Client: My target is the electron transport complex protein RnfG from Bacteroidales.

Target sequence, possibly a single domain: MPEKKEITICLGSSCFARGNKKTLQVIQKFIQDHNLEQHVFFHGGHCFGHCEKAPILRINKRIYEQVDSLNVIDILSDEFEGYY

Starting nanobody, numbered sequentially like the target: QVQLVESGGGLVQSGDSLRLSCTASGRLSDFLDMGWYRQAPGKRRELVADIGIFGNTRYADSVKGRFTISRDNTKDTVYLQMNSLKPEDTAVYYCNAVSLETLEEYWGKGTQVTVSS

The two are predicted to dock like this:
């Protein structure tokens, strides 16, 4: 069984203010389209440091900065390689 | 506007069970995650358990094996089944949810759980 992944979105108006709706939808759709639901804990968490590099996405211990609806697709494709 | 309403708290003896309920004013699919936190007098609020949009769960080490979080999407309700309660579990228990659309946190008013020895 592939390892479960924890995907954390940093909460807070300045970190993930209005621009992150589309990114969240892309993440959700990616997980659903590839039937990855049983391998993912997708949740909000508090800041991992300065929000100057927001939007921040953490997958397990890996931190991704300046995440948007386009680059998140590449991040997810890499992270879930071999899962589907 | 999201409203979270908790119920099920009370005074019980050590070793007893309780089931807390948290009913949301909207659909559970409108939340990225939902969970339970607790705060004992003089202590910081701490995570007890949460459940993500895809059904995976997470528990504090102090409650693993004794507490179970679950949800019922037909009733838009999240449950915390608390077994083998200990005096250390005495706290106000708060329901928490994160909106999928806005990433804002919402909190219930809390329900008191008191476990006597």

Consultant: Every structure and outcome here is computed, so each verdict reflects a prediction rather than a measurement.

Client: What happens with arginine in place of the binder's Asn56 and asparagine in place of Glu101?

Consultant: The pair comes out behind in the prediction. In CDR2, Asn56 hydrogen-bonds to the target's Lys4 and the backbone of Glu37 and Val40; in CDR3, Glu101 forms a salt bridge with its Lys21. The variant has no reliable pose, but a positive charge beside Lys4 and the lost bridge are both plausible costs.

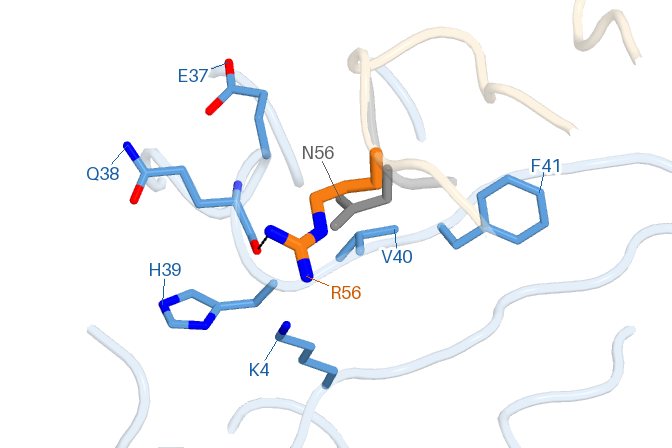
Arginine in place of Asn56, near target Lys4, Glu37 and Val40, with the old side chain gray, the new orange and target residues blue. These views use one predicted model apiece and draw its polar contacts as dashes; the text counts only contacts that most of the models share.

Client: What about asparagine in place of Asp33 and tyrosine in place of Leu100?

Consultant: Predicted affinity is higher, making this the best design so far. In CDR1, Asn33 keeps the contact with target His43 and adds a hydrogen bond to the Gly44 backbone. Leu100 only grazed the target's helix, whereas tyrosine lies against Leu24 and Gln25 and hydrogen-bonds to their backbone and to Gln28. Either substitution could explain the gain, which comes despite Asn56 losing its bond to Lys4.

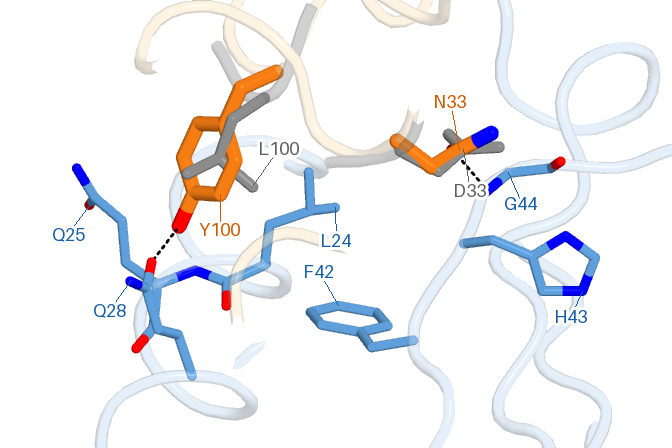
Tyrosine in place of Leu100 and asparagine in place of Asp33, with target Leu24, Gln25, Gln28, His43 and Gly44.

Client: Building on that, how about arginine in place of Leu32, methionine in place of Phe54 and arginine in place of Thr57?

Consultant: This step falls far behind in the prediction, with no dependable pose. Leu32 rested on the target's strand at Phe42 and His43, Phe54 nestled among its Gln28, Ile31, Gln32, Glu37, Val40 and Phe42, and Thr57 hardly reached Phe41. Burying a charge or losing that well-seated ring could be responsible.

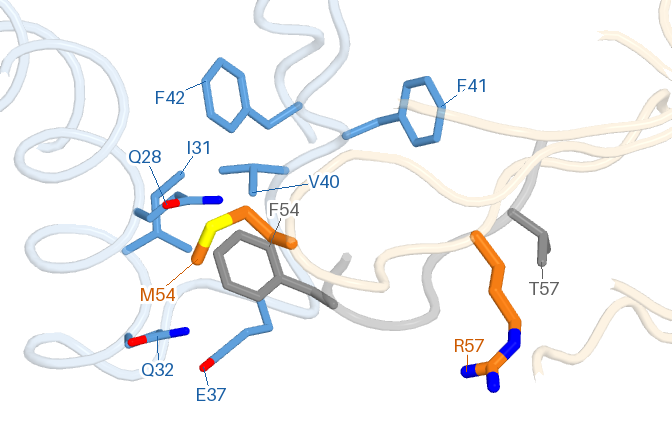
Methionine in place of Phe54 and arginine in place of Thr57, near target Ile31, Val40, Phe41 and Phe42.

Client: And leucine in place of Gly52, with glutamine in place of Arg58?

Consultant: Predicted affinity drops. Leu52 meets target Phe41 and His43 where glycine made little contact, but Gln58 gives up arginine's salt bridge with Glu6 and its packing on Phe41. The binder's Asp50 and Ile53 also lose contacts, so crowding may add to the missing charge.

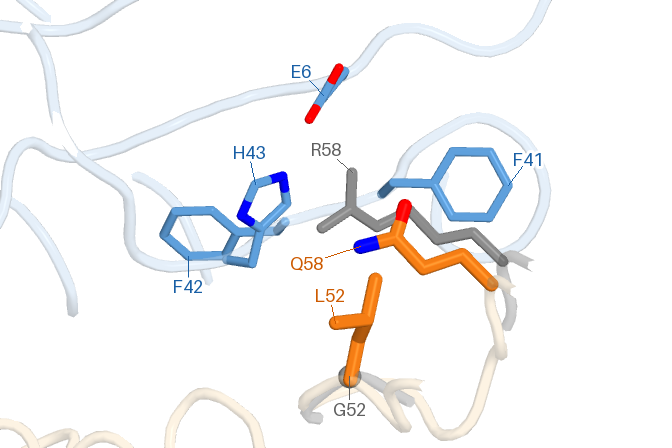
Glutamine in place of Arg58 and leucine in place of Gly52, with target Glu6, Phe41 and His43.

Client: Suppose methionine goes in place of both Gly52 and Ile53?

Consultant: That comes out behind in the prediction. Met52 touches target Phe41 and Phe42, and Met53 adds Phe42 to isoleucine's contact with Gln28. However, the binder's Phe54 loses Phe42 and its Tyr100 loses Gln25, suggesting that the added bulk displaces useful neighbors.

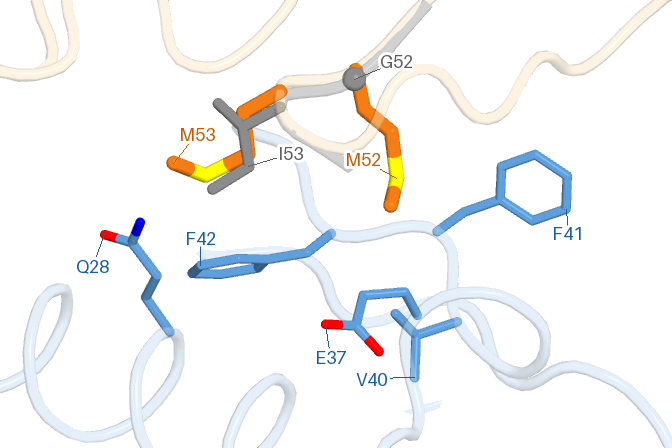
Methionine in place of Gly52 and Ile53, beside target Gln28, Phe41 and Phe42.

Client: How do methionine in place of Leu32, serine in place of Asn56 and aspartate in place of Glu101 fare?

Consultant: Predicted affinity is about unchanged, so the best design so far stays. Met32 extends its reach to target Leu24 and Gly44, and Ser56 bonds to the backbone of Val40 instead of Glu37. Asp101 forms a salt bridge with Lys21, which glutamate merely touches in that design. Tyr100 loses target Gln25, so gains and losses may cancel.

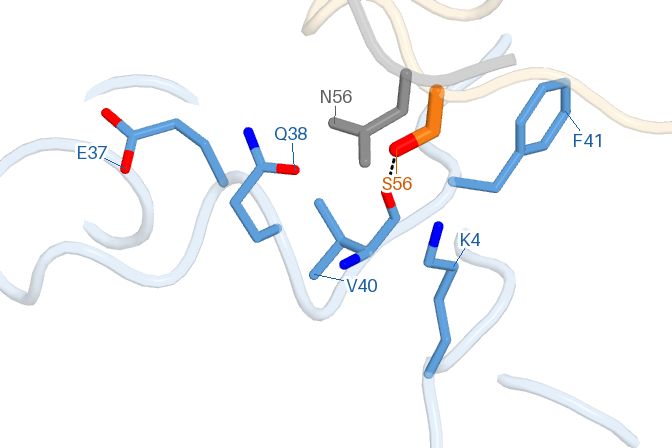
Serine in place of Asn56, near target Glu37, Val40 and Phe41.

Client: What about phenylalanine in place of Asp50, tyrosine in place of Ile53 and tyrosine in place of Glu101?

Consultant: These come out ahead in the prediction and are carried forward. Where isoleucine only leaned on target Gln28, Tyr53 also hydrogen-bonds to it, rests against Phe42 and pairs backbone to backbone with that residue. Phe50 adds His43 to the existing Phe41 contact, while Tyr101 scarcely reaches Lys21. Asn56 regains its bond to target Lys4. This step alone cannot apportion the credit.

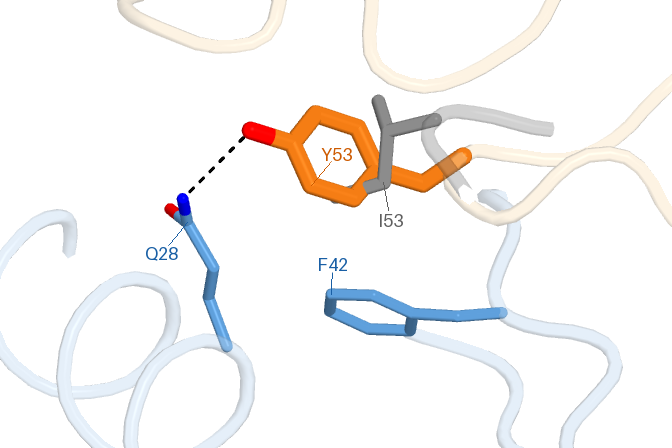
Tyrosine in place of Ile53, with target Gln28 and Phe42.

Client: From there, what do valine in place of Leu32 and lysine in place of Gly52 do?

Consultant: Predicted affinity is much lower, and no convincing pose emerges. Valine may be too short to reach target Phe42 and His43 as leucine did. Lysine would bring bulk and charge to where glycine skimmed the strand around Phe41.

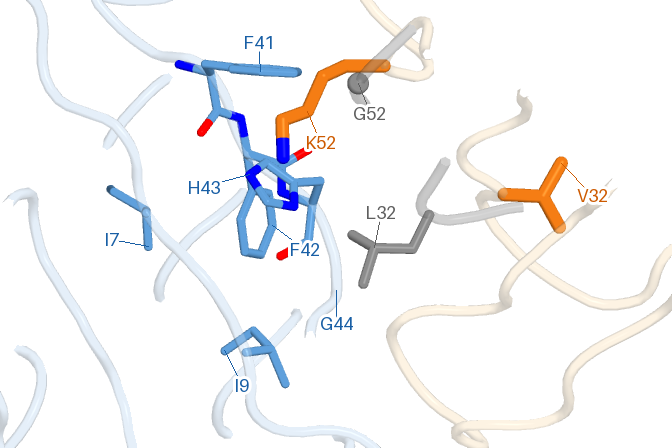
Valine in place of Leu32 and lysine in place of Gly52, laid onto the earlier design's pose near target Phe41, Phe42 and His43.

Client: And threonine in place of Tyr53, with phenylalanine in place of Tyr100?

Consultant: The prediction puts this far behind, without a trustworthy pose. Both tyrosines hydrogen-bonded to target Gln28. Threonine removes the ring that lay against Phe42, and phenylalanine removes a hydroxyl beside the helix, so two anchors may weaken together.

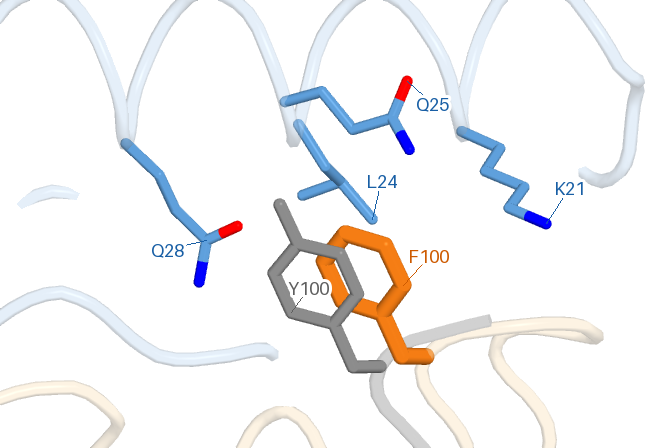
Phenylalanine in place of Tyr100, near target Leu24, Gln25 and Gln28.

Client: What of tyrosine in place of Leu32, tryptophan in place of Phe50 and tryptophan in place of Thr57?

Consultant: Much lower predicted affinity, and the pose is uncertain. All three positions lay by the target's strand, from Phe41 to His43, with Thr57 only just in reach. Enlarging them together may overfill that space.

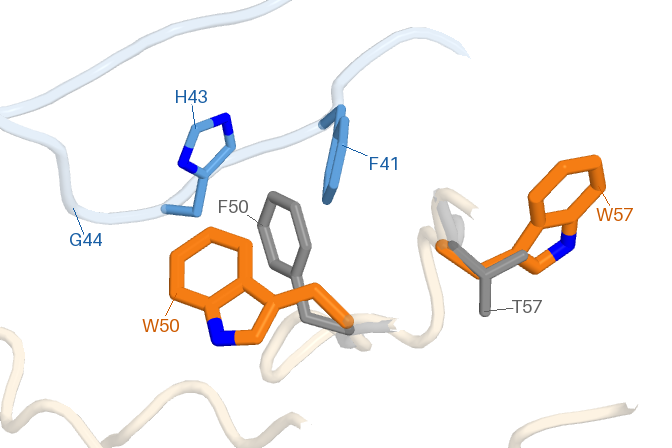
Tryptophan in place of Phe50 and Thr57, laid onto the earlier design's pose near target Phe41, His43 and Gly44.

Client: How about glycine in place of Phe50 and histidine in place of Tyr100?

Consultant: This comes out behind in the prediction. Glycine gives up nearly all contact with target Phe41 and His43. His100 retains Leu24 and the hydrogen bond to Gln28 but loses Gln25, and the binder's Leu103 slips off target Leu11. The smaller residues seem to leave too much uncovered.

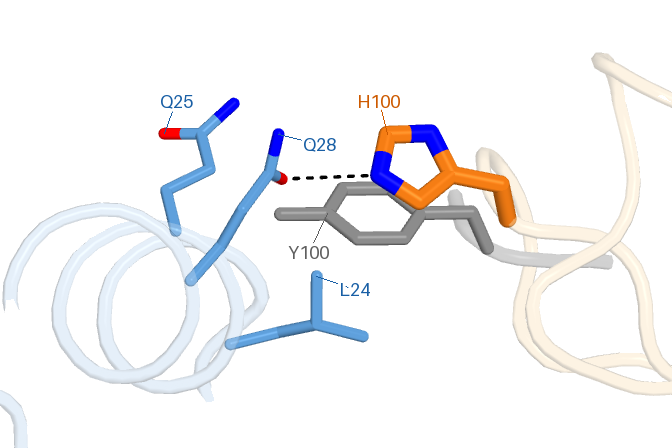
Histidine in place of Tyr100, with target Leu24, Gln25 and Gln28.

Client: What if aspartate goes in place of Phe50 and glutamate in place of Tyr101?

Consultant: Predicted affinity rises, and this becomes the best design so far. Asp50 keeps target Phe41 while losing His43, and Glu101 restores the salt bridge to Lys21, a likely source of the gain. Both are starting residues, so only Tyr53 separates this design from the one that gained Asn33 and Tyr100. That isolates Tyr53 as beneficial.

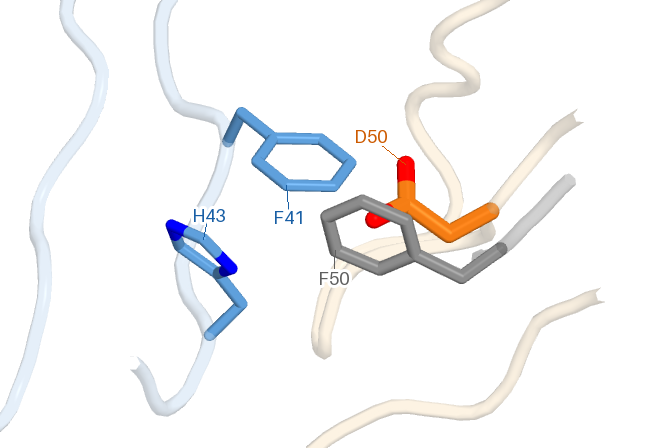
Aspartate in place of Phe50, with target Phe41 and His43.

Client: On that design, what about isoleucine in place of Thr57 and valine in place of Tyr100?

Consultant: Predicted affinity is lower. Ile57 makes no lasting contact, though threonine made little anyway. Val100 touches only target Leu24, losing the packing on Gln25 and the hydrogen bonds along the helix, which seems the likelier cost.

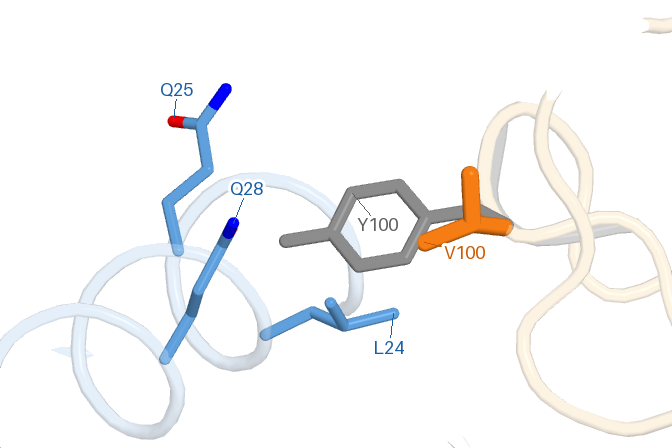
Valine in place of Tyr100, beside target Leu24, Gln25 and Gln28.

Client: And tyrosine in place of Asp50, with phenylalanine in place of Tyr100?

Consultant: They come out behind in the prediction. Tyr50 simply touches target Phe41, as aspartate did. Phe100 covers Leu24, Gln25 and Gln28 but makes no hydrogen bonds, and the binder's Phe54 loses Gln28 and Gln32. A ring alone may be insufficient on this partly polar helix.

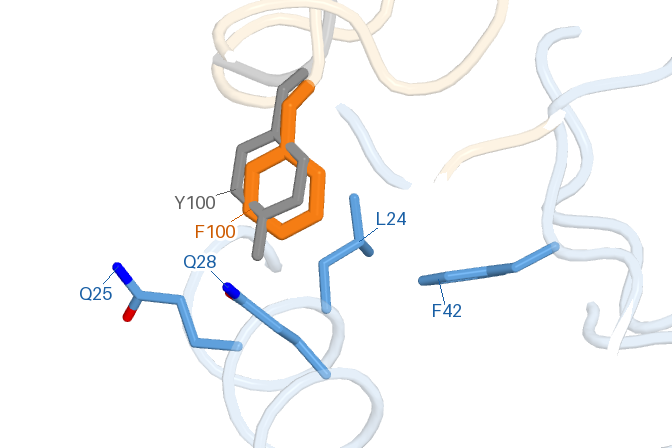
Phenylalanine in place of Tyr100, with target Leu24, Gln25, Gln28 and Phe42.

Client: What happens with phenylalanine in place of Leu32, histidine in place of Asn56 and phenylalanine in place of Tyr100?

Consultant: Predicted affinity falls. Phe32 adds target Ile9 and Gly44, and His56 packs more widely, bonding to the Glu37 and Gln38 backbone instead of to Lys4 and the Glu37 and Val40 backbone. Phe100 again lacks tyrosine's hydrogen bonds, and Phe54 again loses Gln28 and Gln32. The extra packing apparently cannot compensate.

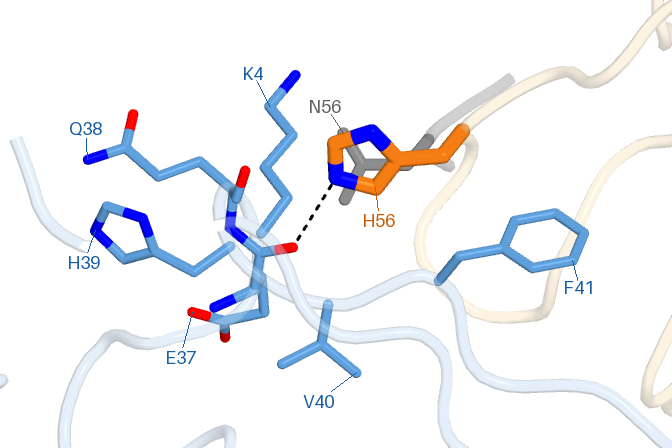
Histidine in place of Asn56, near target Lys4, Glu37, Gln38 and Val40.

Client: How about phenylalanine in place of Tyr53 and glycine in place of Asn56?

Consultant: The prediction comes out about level, and neither substitution is kept. Phe53 loses the hydrogen bond to target Gln28 but preserves the packing and the backbone pairing with Phe42. Gly56 sheds asparagine's hydrogen bonds. This suggests that the ring at 53 matters more than its hydroxyl, and that the bonds at 56 are dispensable.

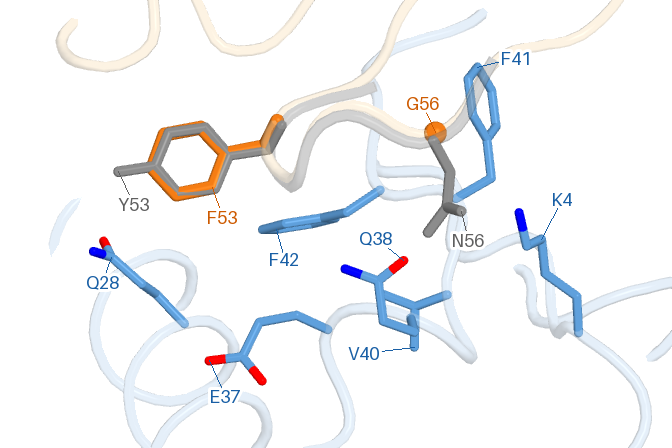
Glycine in place of Asn56 and phenylalanine in place of Tyr53, with target Lys4, Gln28, Glu37 and Phe42.

Client: And asparagine in place of Phe54, aspartate in place of Val98 and valine in place of Thr102?

Consultant: That lands far behind in the prediction, with no credible pose. Asparagine removes the ring seated by target Ile31, Val40 and Phe42, while aspartate puts a charge where Val98 met the nonpolar Leu11. Thr102 had no stable contact, so the other two are likelier causes.

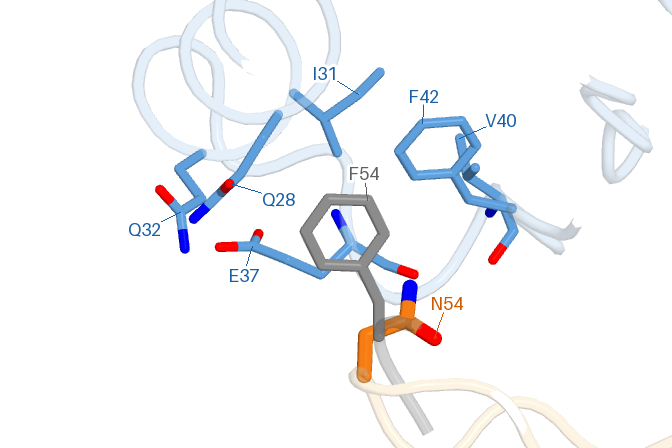
Asparagine in place of Phe54, laid onto the earlier design's pose near target Ile31, Val40 and Phe42.

Client: Which design is best overall?

Consultant: The one with asparagine in place of Asp33, tyrosine in place of Ile53 and tyrosine in place of Leu100. Its predicted affinity is far higher than the starting design's, and its interface is modelled with confidence.

Its sequence is: QVQLVESGGGLVQSGDSLRLSCTASGRLSDFLNMGWYRQAPGKRRELVADIGYFGNTRYADSVKGRFTISRDNTKDTVYLQMNSLKPEDTAVYYCNAVSYETLEEYWGKGTQVTVSS

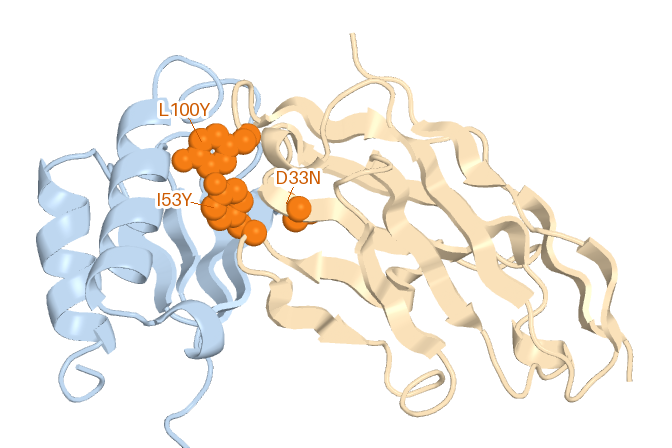
The whole final complex, with the target pale blue, the binder pale orange and side chains that differ from the start as orange spheres.

Client: So what does this target want from a binder?

Consultant: The predictions favor aromatic rings at binder positions 53 and 54, between the target's helix and its strand around Phe42. At 100 they favor tyrosine, which both packs and hydrogen-bonds along Leu24, Gln25 and Gln28. The best design pairs Arg58 with target Glu6, an acidic residue at 101 with Lys21, and Asn33 with the Gly44 backbone. Nonpolar Leu32 covers the strand, while Val98 and Leu103 cover the patch around target Leu11. Position 56 appears to tolerate small residues.

The predictions argue against enlarging Gly52, replacing Phe54 or Tyr100, putting charges at nonpolar contacts and crowding the strand with large rings. Those warnings are inferences, since every step combined substitutions.